# A nanobody against a VapC family toxin

The target was a bacterial VapC family toxin from a type II toxin-antitoxin system.

Target sequence: MEILLDTHVFLWYMAGDSRLSSSAKLYVDNRENIRYLSMASLWEIAIKYSYGRLTLMEPYETLIPRLLQANGINVLNMSVDHMSEVANLPFPSSTHRDPFDRLIIAQSRIEDIPVLSIDAKFDVYGIQRLW

Starting nanobody, numbered sequentially along the chain: QVQLVESGGGLVQAGGSLRLSCAASGSDFSYNAMGWYRQAPGKQRELVAAIDFIGSTKYADSVKGRFTISRDNAKNTVYLQMNSLKPGDTAVYYCNLLRRSGYGDYNYWGQGTQVTVSS

The two are predicted to dock like this:
Amino acid sequence: MEILLDTHVFLWYMAGDSRLSSSAKLYVDNRENIRYLSMASLWEIAIKYSYGRLTLMEPYETLIPRLLQANGINVLNMSVDHMSEVANLPFPSSTHRDPFDRLIIAQSRIEDIPVLSIDAKFDVYGIQRLW
Amino acid sequence: QVQLVESGGGLVQAGGSLRLSCAASGSDFSYNAMGWYRQAPGKQRELVAAIDFIGSTKYADSVKGRFTISRDNAKNTVYLQMNSLKPGDTAVYYCNLLRRSGYGDYNYWGQGTQVTVSS
Repeated sequence: MEILLDTHVFLWYMAGDSRLSSSAKLYVDNRENIRYLSMASLWEIAIKYSYGRLTLMEPYETLIPRLLQANGINVLNMSVDHMSEVANLPFPSSTHRDPFDRLIIAQSRIEDIPVLSIDAKFDVYGIQRLW
Repeated sequence: QVQLVESGGGLVQAGGSLRLSCAASGSDFSYNAMGWYRQAPGKQRELVAAIDFIGSTKYADSVKGRFTISRDNAKNTVYLQMNSLKPGDTAVYYCNLLRRSGYGDYNYWGQGTQVTVSS
């Protein structure tokens, strides 16, 4: 099956972080799945790295491509259709306006790809969420 | 206010082991590279081990093979397992962010935890 990782799933998988559930880890480990990481997630990670809120011992431009290749994770590029979908997404709560999550949701809707995420707020957007 | 609290130090015989802990409060450091440092009397503080967000590690030559740095990001905690301790490992041990040039560097040091290795 095709799956779209949210940013935290990718980071937790790379870190071996226990916050990644056993079932979520199995989805990512299964090489018969086509695993995508959004360009929005790569942008979010780059921003955190540039601010020092995420630090790596290797440069971003060396480590991130190598991790994607080593784990067989494909990058899901953004299209105008994805941007149009973001523009039309509702705001079900005024307390959460994360632009990166909204892009991932939009891509999931347009591409009809389930999202692997712990965040139940994704459920209100008519997408399939795995965990 | 960010606080980094070191613990687990003590007196131990040469060849013995200790496990140090560093608990962070006031800020989430789970995506930051962290380091264990030590300072013996009359010497400059030195980095002994570092770990980044994804678990890549770096060690000073004097501790390679004897010390293991690890982290539990869910607990916002960093550990240093020290085995085969030598009298030369006697120092106050501190944890902090691994220093990076530019914005966002912290200049915070806690009180540290004393490690004393008797011969």

Every structure and outcome here was computed with a structural model, so each is plausible but unconfirmed by measurement.

## CDR2 and the neighbouring loops

We began with D52S/F53Y in the binder's CDR2, a mutant that ranked far worse than the starting design. Binder D52 had rested against target L56 and M57 and hydrogen-bonded to the M57 backbone, while binder F53 had covered target L11 and A15. With both changed, the nanobody could no longer be placed reliably, and this mutant alone could not tell us which substitution was responsible.

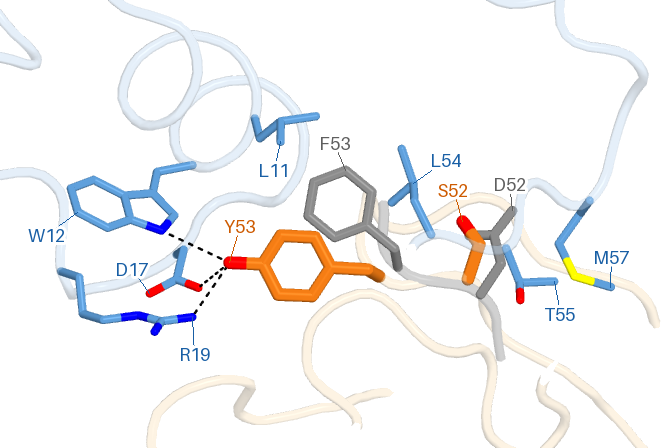
D52S/F53Y is shown with old side chains in gray, new ones in orange, and target residues including L11, D17 and M57 in blue. Dashes in these pictures mark polar contacts in a single prediction; only those that persist from model to model count as bonds in the text.

R100S, in CDR3, left predicted binding about where it was. The arginine had only grazed target Y49, S50, G52 and T55, and serine still brushed all of those but S50. Apparently the long, charged side chain contributed little. The starting design remained the running best.

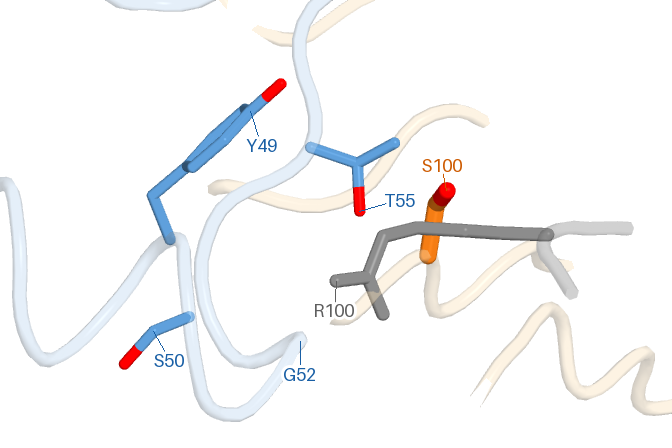
R100S is shown beside target Y49, S50, G52 and T55.

Back in CDR2, F53I was predicted to bind far worse. Phenylalanine had lain against target L11 and A15, whereas isoleucine gave no dependable binding arrangement. Both are hydrophobic, so I took this as a matter of shape: a shorter, branched side chain probably could not stand in for a flat ring.

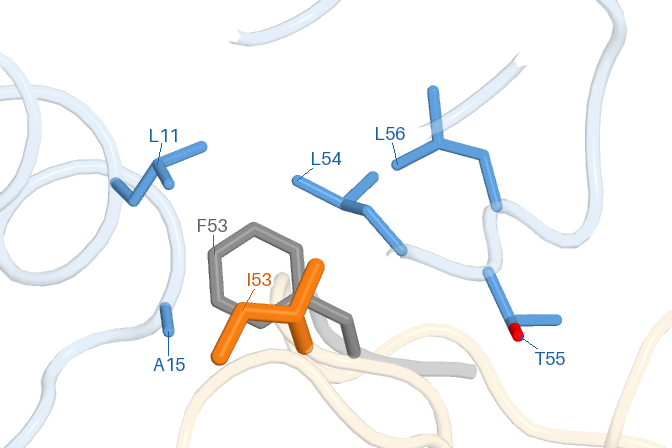
F53I is shown with target L11, A15, L54, T55 and L56.

The pair A33Y/R100T, spanning CDR1 and CDR3, ranked worse. Binder A33 had sat against target T55, and tyrosine lay against M57 instead. Threonine at binder position 100 made only glancing contacts, much as arginine had, and binder I54 picked up target A15. The bulky ring may have been a poor fit beside T55, but the two substitutions were not separated.

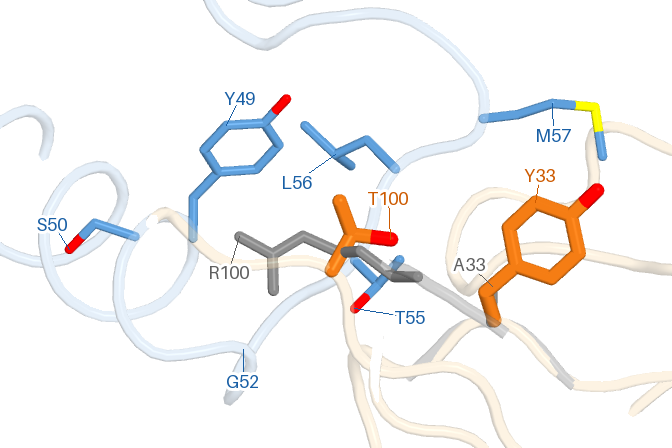
A33Y/R100T is shown near target Y49, G52, T55 and M57.

F53Y on its own was predicted to improve binding, and it became the running best. The ring kept its hold on target L11 and A15, added L54, and now formed a hydrogen bond to target D17. Tyrosine seemed to suit a hydrophobic patch with an acidic residue at its rim, offering a ring to one and a hydroxyl to the other. This also pointed to D52S as the likely problem in our first mutant.

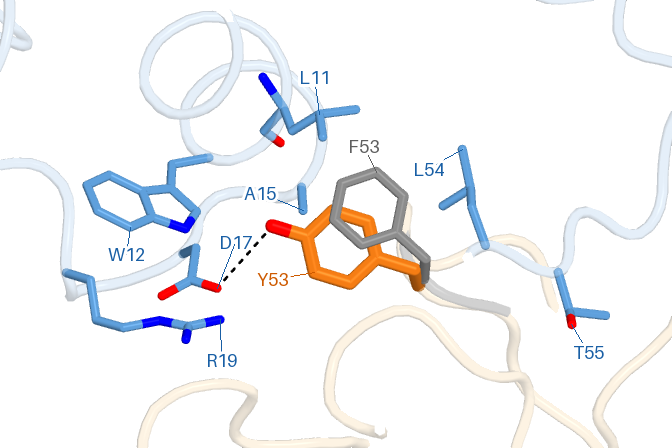
F53Y is shown among target L11, A15, D17 and L54.

With Y53 carried forward, T57V/R99G made no appreciable difference to the ranking and was not kept. Binder T57 had skimmed target M57, and valine found no lasting partner; binder G99, like the arginine before it, just brushed target G52 and T55. Elsewhere, binder Y31 gained target K48 and binder A33 gained hydrogen bonds to T55, while binder Y53, I54 and K58 lost contact with target L54, L56 and M57, respectively. Those shifts may have cancelled out.

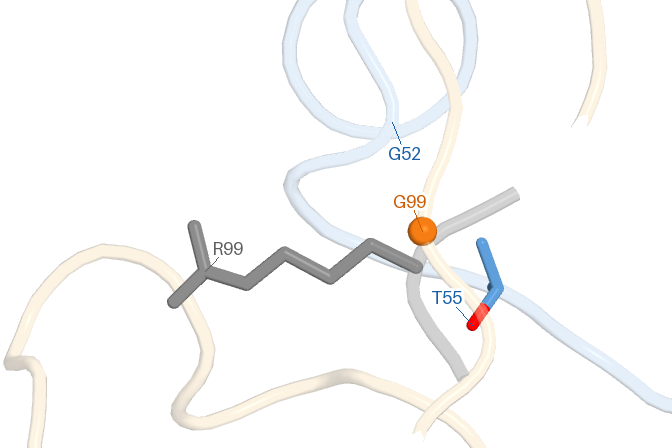
The R99G substitution is shown next to target G52 and T55.

Y53A ranked far below the running best. Alanine still touched target L54 and made a backbone hydrogen bond with T55, but the contacts with L11 and A15 were gone, as was this position's bond to D17. Binder N73 bonded to D17 instead, and binder Y31 settled against target H8, yet neither appeared to make up for the missing ring.

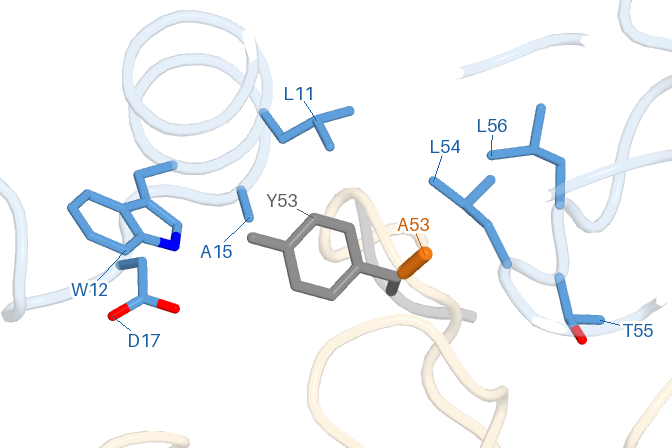
Y53A is shown with target L11, A15, D17, L54 and T55.

Y53S was expected to hurt binding severely, and it yielded no trustworthy complex. Serine has a hydroxyl, as tyrosine does, but holds it close to the backbone. Presumably it could neither reach target D17 nor cover L11 and A15.

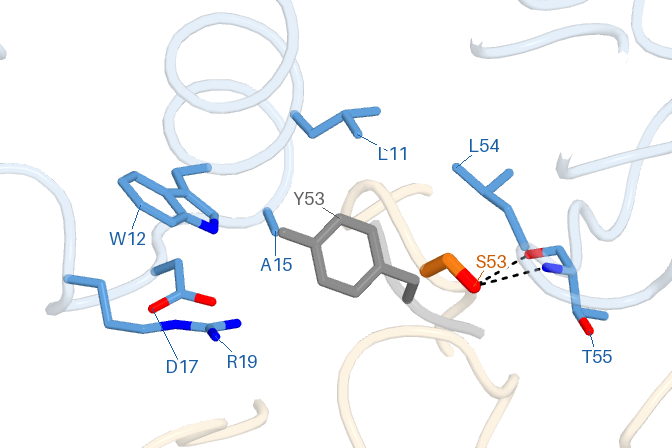
Y53S is shown facing target L11, W12, A15 and D17.

## Along the target's 52–57 loop and the patch at L11

Further along CDR2, S56F ranked about level with the running best and was set aside. Serine had scarcely reached target M57, while phenylalanine lay against both M57 and L63. That looked like useful hydrophobic contact, and the contacts did not explain why it brought no predicted gain.

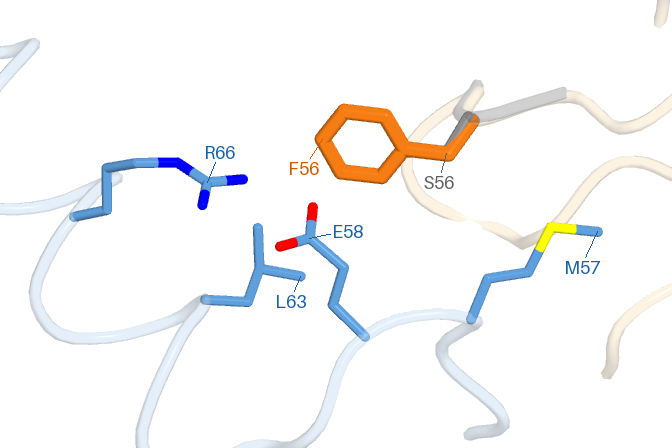
S56F is shown alongside target M57, E58, L63 and R66.

In CDR3, R100Y was predicted to impair binding greatly. In the running best, binder R100 had hydrogen-bonded through its backbone to target T55. Tyrosine bonded to the backbone of target G52 instead and leaned on T55, while binder L98 lost its own contact with T55. Since serine had been tolerated here, the likelier cause was the ring disturbing the loop, rather than the loss of charge.

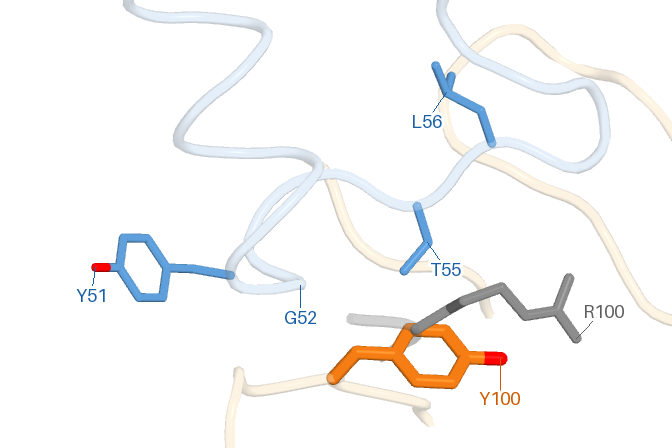
R100Y is shown beside target Y51, G52, T55 and L56.

Y53Q, in CDR2, ranked far worse, and the model could not settle on a placement for it. Glutamine could in principle donate a hydrogen bond to target D17, but it has no broad hydrophobic face for L11 and A15. Taken with isoleucine, alanine and serine, it suggested that this position needed an aromatic ring first, with a polar tip as a bonus.

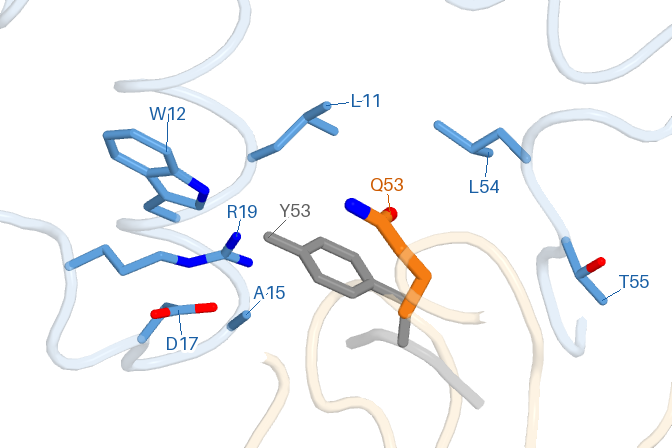
Y53Q is shown among target L11, A15, D17 and L54.

Over in CDR1, Y31D was predicted to bind much worse. Binder Y31 had nestled against target L11 and L54, hydrogen-bonded to H8, and paired its backbone with that of T55. The aspartate mutant gave no reliable structure of the complex. A short, charged side chain was probably ill suited to those leucines, where it would shed water for little return.

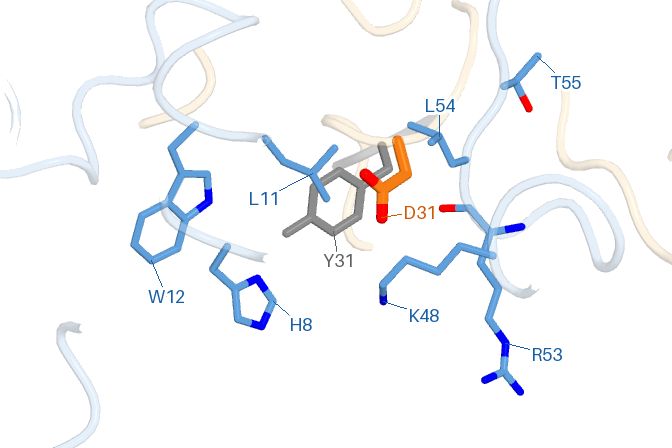
Y31D is shown superimposed on the earlier design's pose, near target H8, L11, L54 and T55.

T57A, in CDR2, was expected to be neutral, and the running best stood. Threonine had made only fleeting contact with target M57, and alanine made nothing steady. As with valine earlier, there seemed to be little at this binder position to lose.

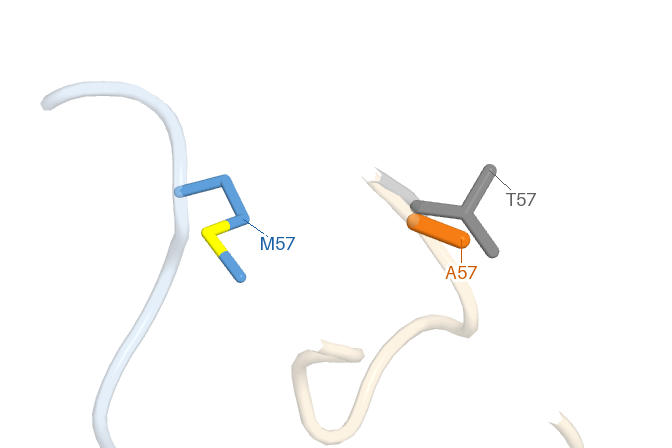
T57A is shown next to target M57.

A33M, in CDR1, ranked better and joined F53Y in the running best. Alanine had reached only target T55, whereas methionine stretched along T55, L56 and M57. A flexible, unbranched side chain could plausibly follow this target loop. Compare the earlier tyrosine, which reached M57 but gave up T55, although that mutant also carried a second substitution.

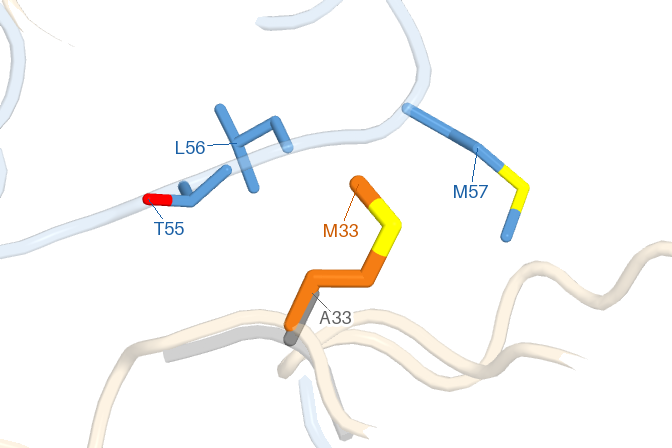
A33M is shown along target T55, L56 and M57.

On that new background, Y31F left the ranking essentially unchanged and was not adopted. Phenylalanine lost the hydrogen bond to target H8 but preserved the contacts with L11 and L54 and the backbone pairing with T55. Binder Y53 also gained a bond to the backbone of target L11. Set beside Y31D, this implied that the ring mattered and the hydroxyl was dispensable.

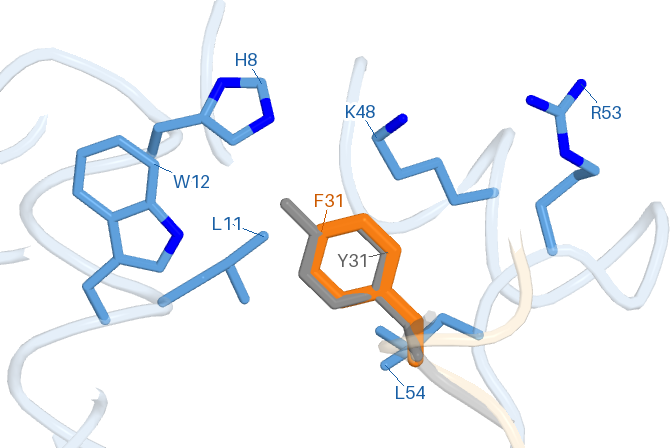
Y31F is shown with target H8, L11, K48 and L54.

## CDR2 and CDR3 on the target's surface

T57I was predicted to bind about as well as the running best, which stayed in place. Isoleucine, like threonine, merely skimmed target M57. Neither a smaller nor a more hydrophobic side chain had moved the ranking, consistent with binder position 57 lying at the edge of the interface.

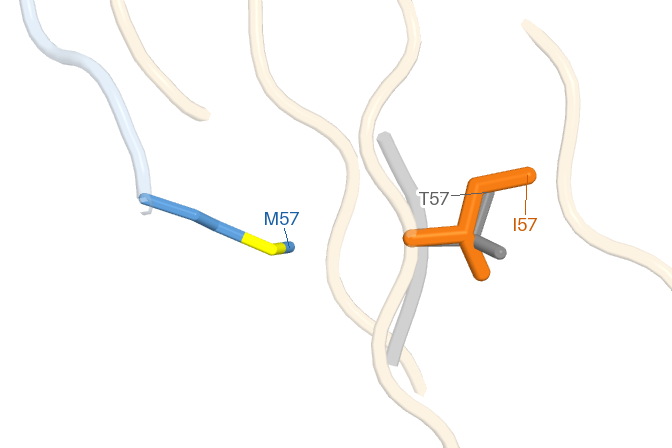
T57I is shown beside target M57.

I54F/R100S was expected to help binding, and both substitutions entered the running best. Binder I54 had touched target L56 and L63; phenylalanine kept those and extended to L11, M14, A15 and L67. Binder S100 retained the backbone hydrogen bond to target T55 and also rested against it. Nearby, binder N32 gained contact with T55, the backbone pairing with T55 passed from binder Y31 to M33, and binder Y53 lost target L54.

My reading was that the larger ring filled a hydrophobic pocket that isoleucine had only partly occupied. R100S had been neutral in the starting design, which supported that view, but I54F was never tried alone.

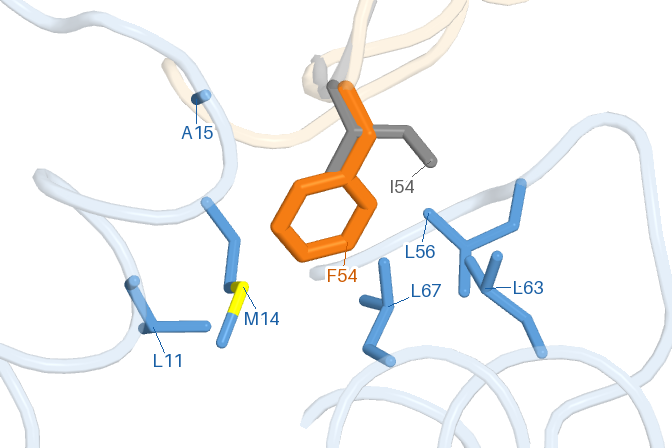
The I54F substitution is shown among target L11, M14, A15, L56, L63 and L67.

## The whole interface

The best design overall carried A33M/F53Y/I54F/R100S. It ranked far better than the starting nanobody, and its interface was predicted with confidence.

Final sequence: QVQLVESGGGLVQAGGSLRLSCAASGSDFSYNMMGWYRQAPGKQRELVAAIDYFGSTKYADSVKGRFTISRDNAKNTVYLQMNSLKPGDTAVYYCNLLRSSGYGDYNYWGQGTQVTVSS

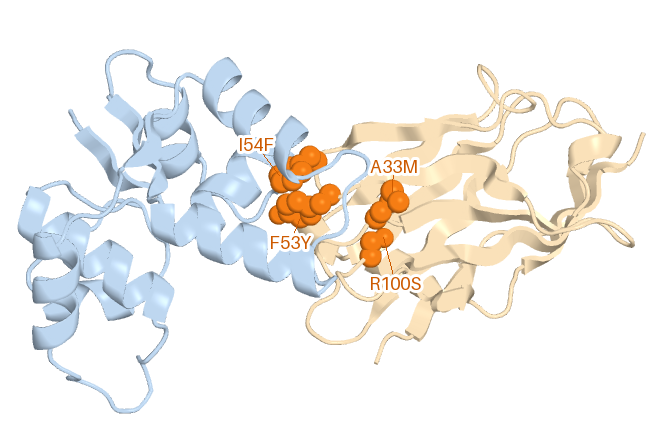
The final complex is shown with the target in pale blue, the binder in pale orange, and side chains that differ from the start as orange spheres.

So what did this target want from a binder? The predictions favored aromatic rings at binder positions 31, 53 and 54, gathered around target L11. Position 31 accepted tyrosine or phenylalanine. Position 53 did best with tyrosine, which also reached target D17. At position 54, phenylalanine appeared to suit the pocket lined by target M14, L56, L63 and L67.

Along the target's T55 to M57 stretch, the predictions favored a flexible hydrophobic methionine at binder position 33 and, by inference, keeping binder D52 with its bond to the M57 backbone. Binder N32, L98 and S100 completed the modelled contacts around target T55. Little was gained by the substitutions tried at binder positions 56, 57 and 99.

The changes predicted to be most costly were a non-aromatic residue at binder position 53, aspartate at 31, tyrosine at 100 and, probably, serine at 52. Tyrosine at 33 was also suspect, so added bulk was favored only where its shape seemed to match the target's surface.